The target is a bacterial EthD domain-containing protein.

Target sequence: MLYGEPERPEEFDHYYDQTHVPLASKMRGLSRWTITKFEPAPDGTPPPYYYAAELYAETREALEEVLASDEGRAANADVEEFATGGAVYCFGPEVDVPVEGSSR

Starting binder, a nanobody numbered sequentially along its chain: DVQLVESGGGLVQPGGSLRLSCAASGDVSSIGDAGWYRQAPGKQRELVATITSYGKANYADSVKGRFTISRDNAKNTVYLQMNSLRPEDTAVYYCNALISPGGPEYYNYWGQGTLVTVSS

This is the structural model for those sequences.
Amino acid sequence: MLYGEPERPEEFDHYYDQTHVPLASKMRGLSRWTITKFEPAPDGTPPPYYYAAELYAETREALEEVLASDEGRAANADVEEFATGGAVYCFGPEVDVPVEGSSR
Amino acid sequence: DVQLVESGGGLVQPGGSLRLSCAASGDVSSIGDAGWYRQAPGKQRELVATITSYGKANYADSVKGRFTISRDNAKNTVYLQMNSLRPEDTAVYYCNALISPGGPEYYNYWGQGTLVTVSS
Repeated sequence: MLYGEPERPEEFDHYYDQTHVPLASKMRGLSRWTITKFEPAPDGTPPPYYYAAELYAETREALEEVLASDEGRAANADVEEFATGGAVYCFGPEVDVPVEGSSR
Repeated sequence: DVQLVESGGGLVQPGGSLRLSCAASGDVSSIGDAGWYRQAPGKQRELVATITSYGKANYADSVKGRFTISRDNAKNTVYLQMNSLRPEDTAVYYCNALISPGGPEYYNYWGQGTLVTVSS
């Protein structure tokens, strides 16, 4: 999920951390969930998106089932409470790209 | 200009049936996950049923065995077949879906709602 620049960034951040994350953390069946707040470019240019939430599951079907659960639909409905800059959903498989020197 | 429009609501006696439709209109390329919600007077909006893009359905316990969600992707329409209706099913029913206007991006849309009244 990609969130656009909200009308009130401080209110977005507070609501997301205090209300949305606890509610969305009730979802079951995710293998990973990450949150990124994007930073301005070195010249101060705002990022094209304010915030990203990356939700992972074993398959596309498993991810859709998580999102279609009671908890997943509650999290989706809650987005209206804080995402004044809009929200966009994109789906796709993650592919690991090997890197030289990785010891992990 | 994407819109979701619900239809098929009305007045019905207890034990009766209704079929709700939710049609997506405008620049619609595809519909992802979709669902039906309802809100009774003085209550919070509650989930009724959901359906994945490939047709897997989930139901609230209160409607299991009585309601059936389905979809027709060729018509960009989602349905709720409501059987064995009870007075407690009285509510405004809302459609919700992820919709792509064309391309990889999906956006969340809500319909305006359709009233279902179950009364003698």

All structures and outcomes here are computed rather than measured, with each swap's effect inferred from how a predictive model rates the interface.

What happens with serine in place of Thr50 in the binder's CDR2? The threonine hydrogen bonds to the backbone of the target's Ala68 and rests against Ala68 and Arg73.

Result: The modelled interface improves, making this the running best. Ser50 keeps those contacts, while the binder's Tyr37 gains a hydrogen bond to the Arg73 backbone, its Arg45 a salt bridge to the target's Glu80, and its Asn58 a hydrogen bond to the target's Asp70. Shedding a methyl group may let the surfaces settle together.

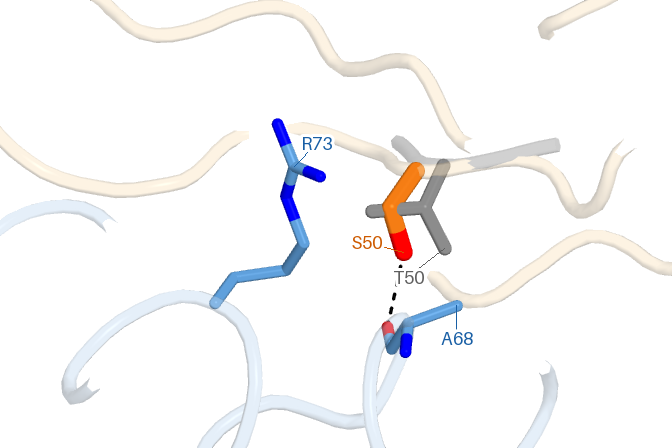
Serine in place of Thr50 near the target's Ala68 and Arg73, with the old side chain gray, the new one orange and target residues blue. Throughout, dashed lines are the polar contacts of just the one model drawn; only those that persist from model to model count as bonds in the text.

How does the binder fare with alanine in place of Gly35 and lysine in place of Asn108? Gly35, in CDR1, grazes the target's Arg73, and Asn108, in CDR3, hydrogen bonds to the target's Asn76.

Result: The modelled interface deteriorates sharply, leaving no reliable binding arrangement. Alanine may crowd a tight spot, or lysine may reach past asparagine's partner.

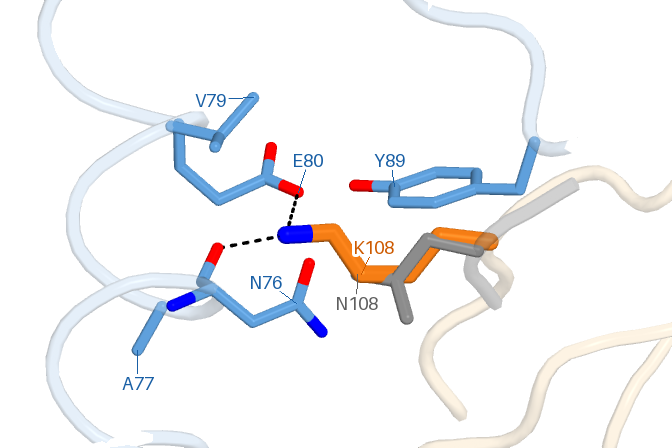
Lysine in place of Asn108 near the target's Asn76, Glu80 and Tyr89.

What about glycine in place of both Ser50 and Ser53, plus arginine in place of Leu98? The serines hydrogen bond to the target's Ala68 and Glu64 respectively, and Leu98, in CDR3, lies against the target's Tyr89 and Phe91.

Result: A large deterioration follows, and the model cannot place the binder with confidence. The glycines remove hydroxyls and arginine brings charge to an aromatic patch, any of which could be costly.

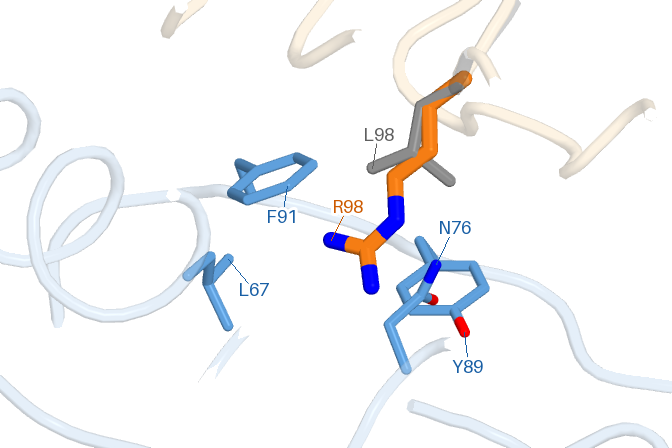
Arginine in place of Leu98, overlaid on the earlier pose near the target's Tyr89 and Phe91.

Suppose the binder takes glutamine in place of Ala34, histidine in place of Ser50 and lysine in place of Pro104? Ser50 meets the target's Ala68 and Arg73, while Ala34 only brushes Arg73, and Pro104 the target's Tyr89 and Cys90.

Result: The modelled interface deteriorates greatly, with no dependable pose. Histidine may be too large where serine outdoes threonine, though the other swaps could contribute.

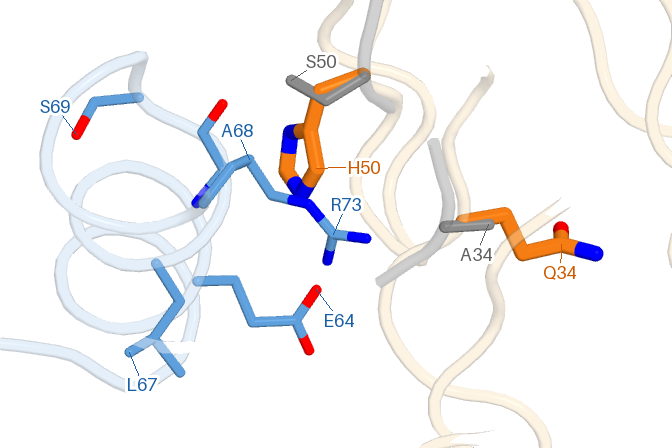
Histidine in place of Ser50 and glutamine in place of Ala34, overlaid on the earlier pose near the target's Ala68 and Arg73.

What follows from serine in place of Thr52 and aspartate in place of Tyr106? Thr52 leans on the target's Glu64 and Glu65. Tyr106 makes a backbone-to-backbone hydrogen bond with the target's Tyr89 and sits against Tyr89 and Phe91.

Result: No convincing complex emerges, a severe deterioration. Trading a ring for a short acid probably strips away aromatic packing, but the methyl lost at position 52 may matter too.

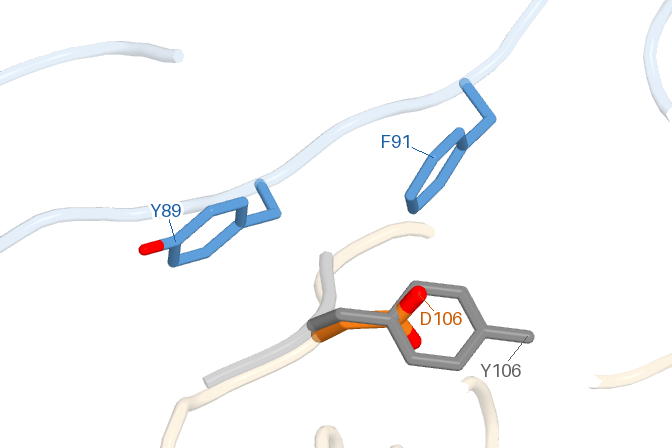
Aspartate in place of Tyr106, overlaid on the earlier pose near the target's Tyr89 and Phe91.

Where does threonine in place of Ser50 lead when paired with arginine in place of Tyr54? Ser50 touches the target's Ala68 and Arg73. Tyr54, in CDR2, covers the target's Glu61, Glu64 and Glu65, hydrogen bonding to Glu65 and the Glu61 backbone.

Result: The modelled interface deteriorates. Thr50 keeps serine's contacts, and Arg54 forms a salt bridge with Glu61 but leaves the other glutamates. The binder's Tyr37 loses a hydrogen bond to Arg73, while its Trp110 gains packing against the target's Glu80. A salt bridge may not replace a ring's broad contact, although undoing the first step could itself explain the decline.

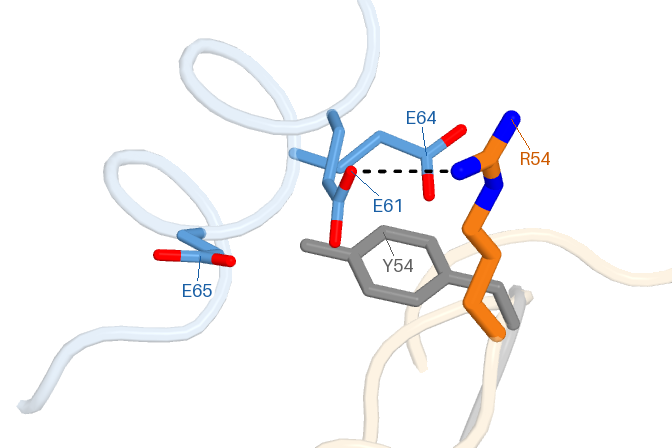
Arginine in place of Tyr54 near the target's Glu61, Glu64 and Glu65.

What comes of arginine in place of Asp33, glycine in place of Thr52 and tryptophan in place of Tyr107? Asp33, in CDR1, sits against the target's like-charged Glu64. Thr52 touches Glu64 and Glu65, and Tyr107 the target's Val88.

Result: The deterioration is large, and the binder's placement becomes uncertain. Any benefit of reversing the charge may be outweighed by the bulk of arginine or tryptophan, or by lost packing at position 52.

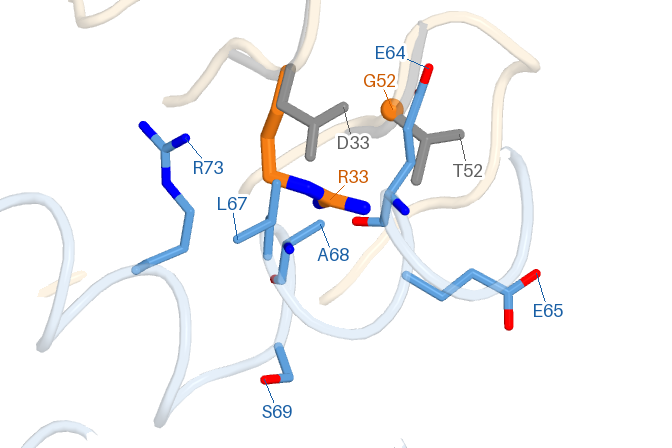
Arginine in place of Asp33 and glycine in place of Thr52, overlaid on the earlier pose near the target's Glu64 and Glu65.

What does lysine in place of Ala34 do alone? This binder alanine makes only glancing contact with the target's Arg73.

Result: One swap is enough for the modelled interface to deteriorate drastically, with no trustworthy pose. A long side chain may not fit here, which would also agree with the glutamine variant, and lysine could additionally repel Arg73.

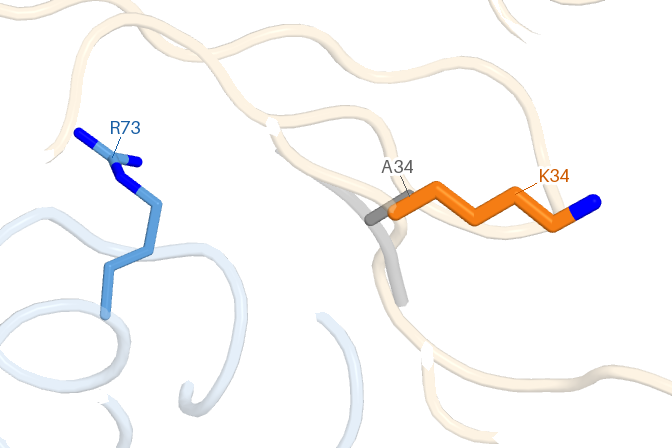
Lysine in place of Ala34 near the target's Arg73.

How about lysine in place of Thr52 and histidine in place of Ser53? In CDR2, Thr52 rests on the target's Glu64 and Glu65, and Ser53 hydrogen bonds to Glu64 through both backbone and side chain.

Result: The modelled interface deteriorates badly, and no clear docking remains. Lysine complements the acids in charge, but both newcomers may be too big for a loop lying so close to the target's helix.

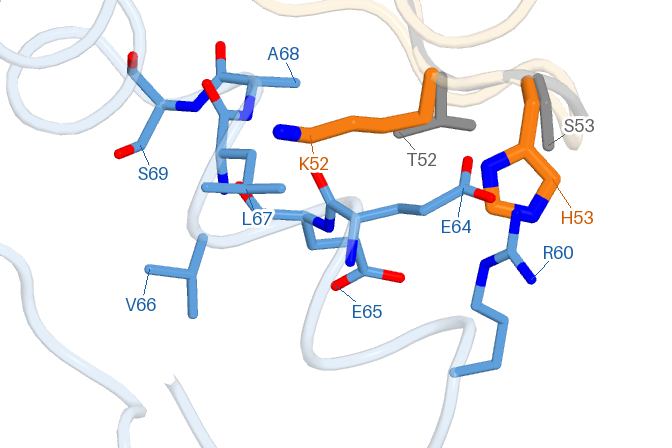
Lysine in place of Thr52 and histidine in place of Ser53, overlaid on the earlier pose near the target's Glu64 and Glu65.

And asparagine in place of Ser53, with nothing else changed? At stake is the serine's hydrogen bonding to the target's Glu64.

Result: Here too the deterioration is severe, and the model finds no credible pose. Asparagine can donate hydrogen bonds, so polarity alone seems insufficient. The site probably needs a hydroxyl close to the backbone.

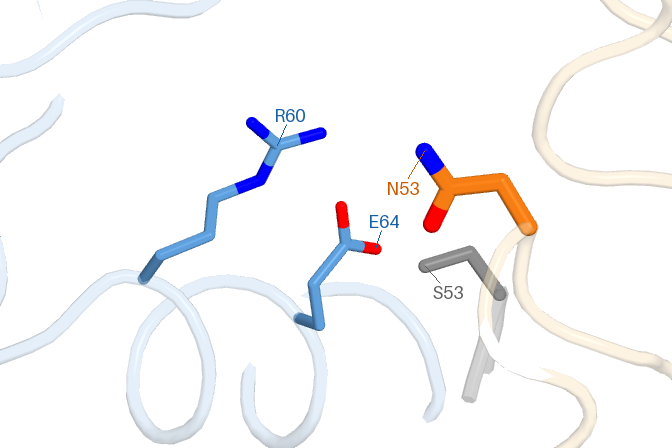
Asparagine in place of Ser53 near the target's Arg60 and Glu64.

What is the effect of threonine in place of Gly35, tryptophan in place of Tyr54 and asparagine in place of Glu105? Gly35 skims the target's Arg73, Tyr54 spans its Glu61, Glu64 and Glu65, and Glu105 touches its Val88.

Result: The modelled interface deteriorates heavily, leaving the arrangement unresolved. Both variants that add a side chain at position 35 have now fared poorly, suggesting little room, but neither isolates that swap.

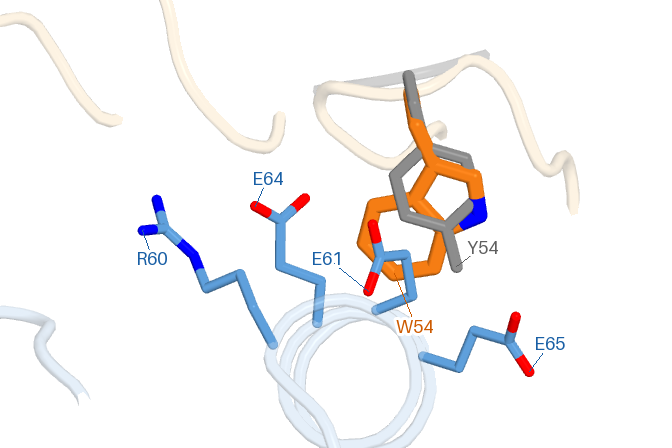
Tryptophan in place of Tyr54, overlaid on the earlier pose near the target's Glu61, Glu64 and Glu65.

How does the interface respond to glutamate in place of Tyr54? The binder's tyrosine provides both packing and hydrogen bonds along the target's Glu61, Glu64 and Glu65.

Result: It deteriorates steeply in the model, with no reliable pose. The likely cause is losing the ring while pushing a negative charge into an acidic cluster.

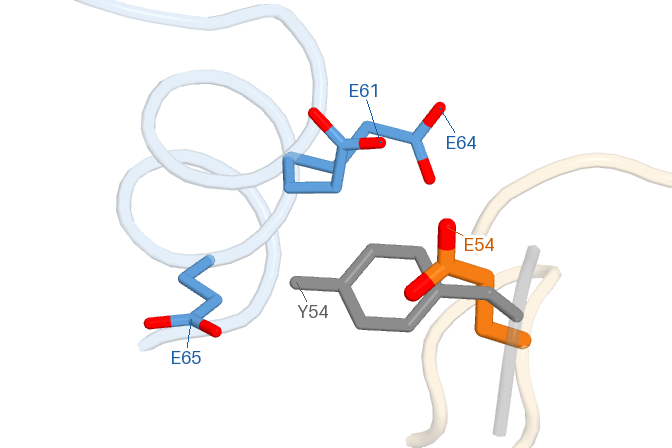
Glutamate in place of Tyr54 near the target's Glu61, Glu64 and Glu65.

What if the binder has serine in place of Asp33, tyrosine in place of Ser53 and phenylalanine in place of Tyr106? Asp33 and Ser53 both meet the target's Glu64, while Tyr106 engages its Tyr89 and Phe91.

Result: A large deterioration leaves the binder without a convincing placement. Tyrosine at position 53 is a natural suspect, given the asparagine result, though the other swaps cannot be cleared.

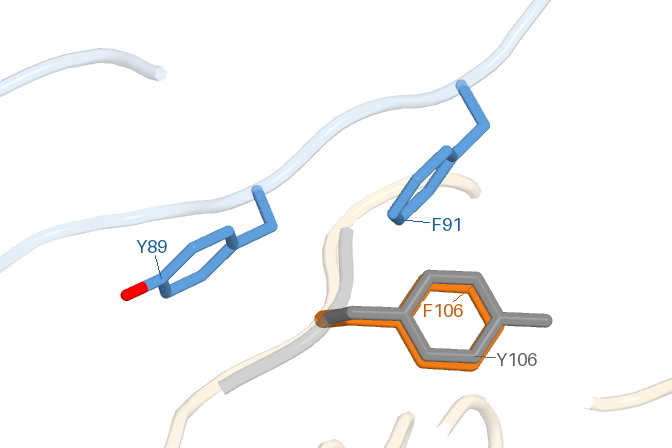
Phenylalanine in place of Tyr106 near the target's Tyr89 and Phe91.

What happens with glycine in place of Asp33 and phenylalanine in place of Tyr54? Asp33 holds its negative charge beside the target's Glu64, and Tyr54 lies across Glu61, Glu64 and Glu65, with hydrogen bonds to Glu61 and Glu65.

Result: The modelled interface improves, and both swaps join the running best. Gly33 leaves Glu64 and just grazes the target's Arg73. Phe54 stays against Glu61 and Glu64, without tyrosine's hydrogen bonds or its Glu65 contact. Relief of charge repulsion is a plausible reason, and those hydrogen bonds appear dispensable, but the credit belongs to the pair.

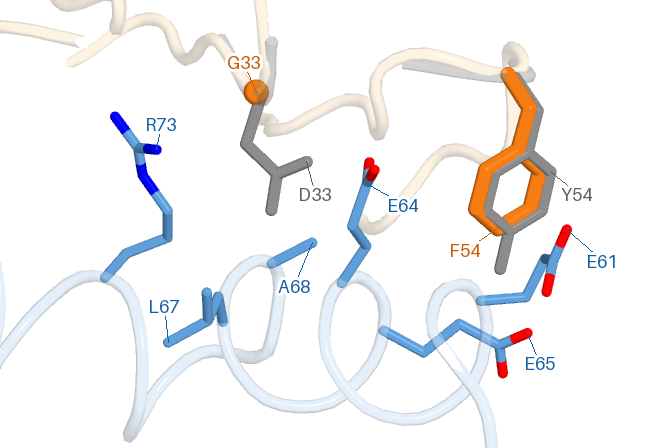
Phenylalanine in place of Tyr54 and glycine in place of Asp33 near the target's Glu61, Glu64, Glu65 and Arg73.

What about threonine in place of Ser53, glycine in place of Ala57 and threonine in place of Pro101? Ser53 hydrogen bonds to the target's Glu64, whereas Ala57 in CDR2 and Pro101 in CDR3 have no lasting contact with the target.

Result: The modelled interface improves, so all three are carried forward. Thr53 preserves the hydrogen bonds and adds packing against Glu64, plausibly because it keeps the short hydroxyl while supplying a methyl. Gly57 and Thr101 still make no steady contact, yet could contribute by reshaping their loops.

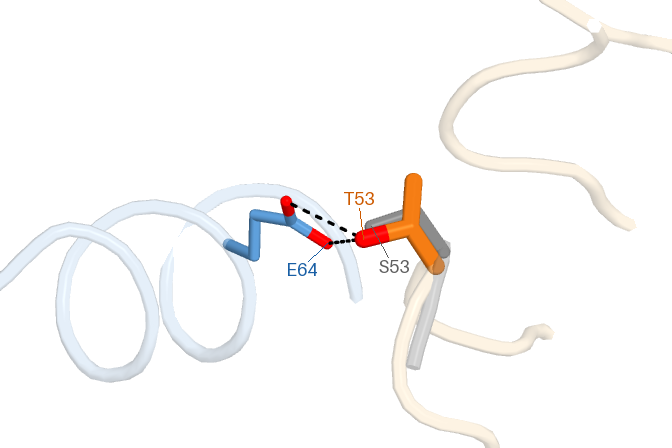
Threonine in place of Ser53 near the target's Glu64.

How does CDR3 respond to phenylalanine in place of Asn96, tyrosine in place of Leu98 and lysine in place of Tyr107? Asn96 hydrogen bonds to the target's Arg73 and Asn76, Leu98 nestles against its Tyr89 and Phe91, and Tyr107 against its Val88.

Result: The modelled interface deteriorates greatly, and no dependable complex is found. Phenylalanine cannot make asparagine's side-chain hydrogen bonds, and the new rings may overfill the space, though the individual costs are unknown.

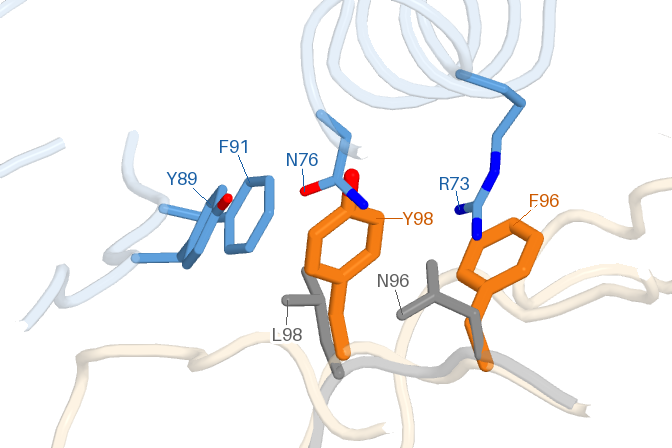
Tyrosine in place of Leu98 and phenylalanine in place of Asn96, overlaid on the earlier pose near the target's Arg73, Asn76, Tyr89 and Phe91.

What does glutamine in place of Glu105 bring? The binder's glutamate rests against Val88, in a strand of the target.

Result: The modelled interface is essentially unchanged, and the running best keeps glutamate. Gln105 makes the same contact, suggesting that charge matters little here.

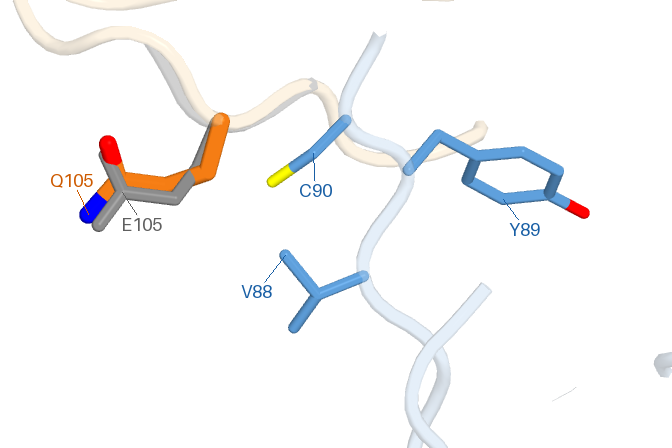
Glutamine in place of Glu105 near the target's Val88, Tyr89 and Cys90.

What follows from phenylalanine in place of Tyr106 together with aspartate in place of Asn108? Tyr106 pairs with the backbone of the target's Tyr89 and touches Tyr89 and Phe91, while Asn108 hydrogen bonds to the target's Asn76.

Result: The deterioration is large, with no credible pose. Aspartate loses the amide's hydrogen bond donor and may be repelled by the target's nearby Glu80. Tyrosine's hydroxyl could also matter, though the contacts do not show why.

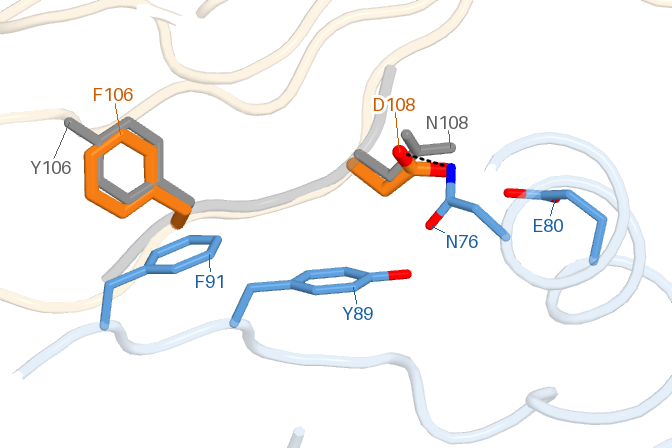
Phenylalanine in place of Tyr106 and aspartate in place of Asn108 near the target's Asn76, Glu80, Tyr89 and Phe91.

How does the binder fare with aspartate in place of Tyr107? The tyrosine lies against the target's Val88.

Result: The modelled interface deteriorates. Asp107 only brushes the target's Ala87 and Val88. The binder's Glu105 gains contact with the target's Cys90, but its Tyr106 stops packing against Tyr89 and its Trp110 loses a hydrogen bond to Glu80. A short acid probably covers valine poorly and lets the neighbouring residues shift.

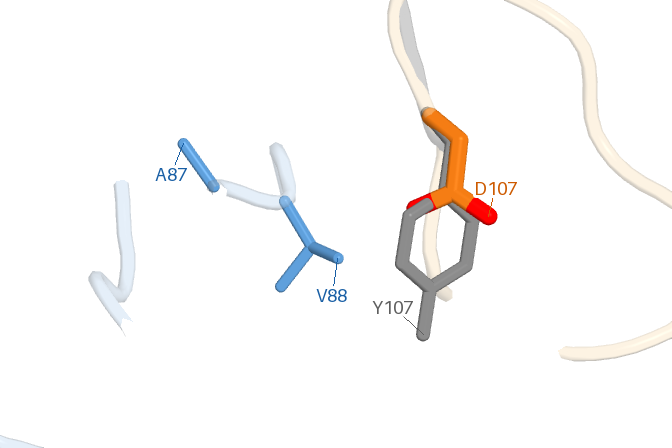
Aspartate in place of Tyr107 near the target's Ala87 and Val88.

The overall best design carries Gly33, Ser50, Thr53, Phe54, Gly57 and Thr101. Its modelled interface is confidently predicted and greatly improved over the start.

Final sequence: DVQLVESGGGLVQPGGSLRLSCAASGDVSSIGGAGWYRQAPGKQRELVASITTFGKGNYADSVKGRFTISRDNAKNTVYLQMNSLRPEDTAVYYCNALISTGGPEYYNYWGQGTLVTVSS

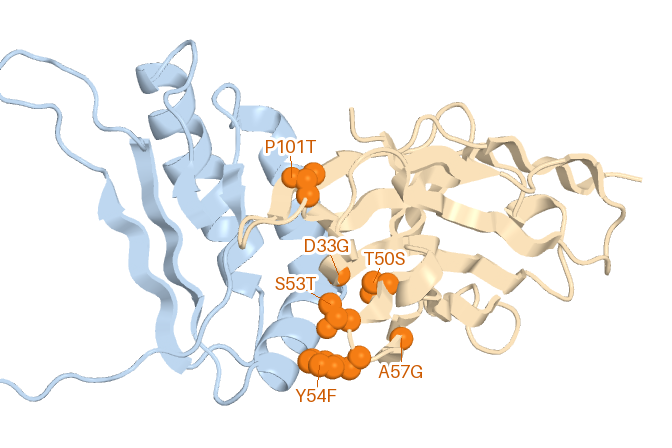
The whole final complex, with the target pale blue, the binder pale orange and side chains that differ from the start as orange spheres.

What, then, does this target want? Along its helix bearing Glu61, Glu64 and Glu65, the predictions favor a close-fitting CDR2: a short hydroxyl at binder position 53, phenylalanine or tyrosine at 54, Thr52 for packing and Lys56 for a salt bridge to Glu65. The best design also drops the acid at position 33.

Around the target's Ala68, Asp70, Arg73 and Asn76, they favor small residues at binder positions 34, 35 and 50, with Leu47 packing and Tyr37, Asn58, Asn96 and Asn108 supplying hydrogen bonds. The binder's Arg45 and Trp110 hold the target's Glu80. On the target's Val88, Tyr89 and Phe91, they favor nonpolar contact from the binder's Leu98, Tyr106 and Tyr107, along with Tyr106's backbone pairing, while position 105 accepts glutamate or glutamine.

The clearest things to avoid, each tested alone, are lysine at binder position 34, asparagine at 53, glutamate at 54 and aspartate at 107. Warnings against bulk at 35, 50 and 52 are more tentative, because they come from combined swaps. Broadly, the predictions favor snug shape and well-placed hydrogen bonds over added bulk or charge.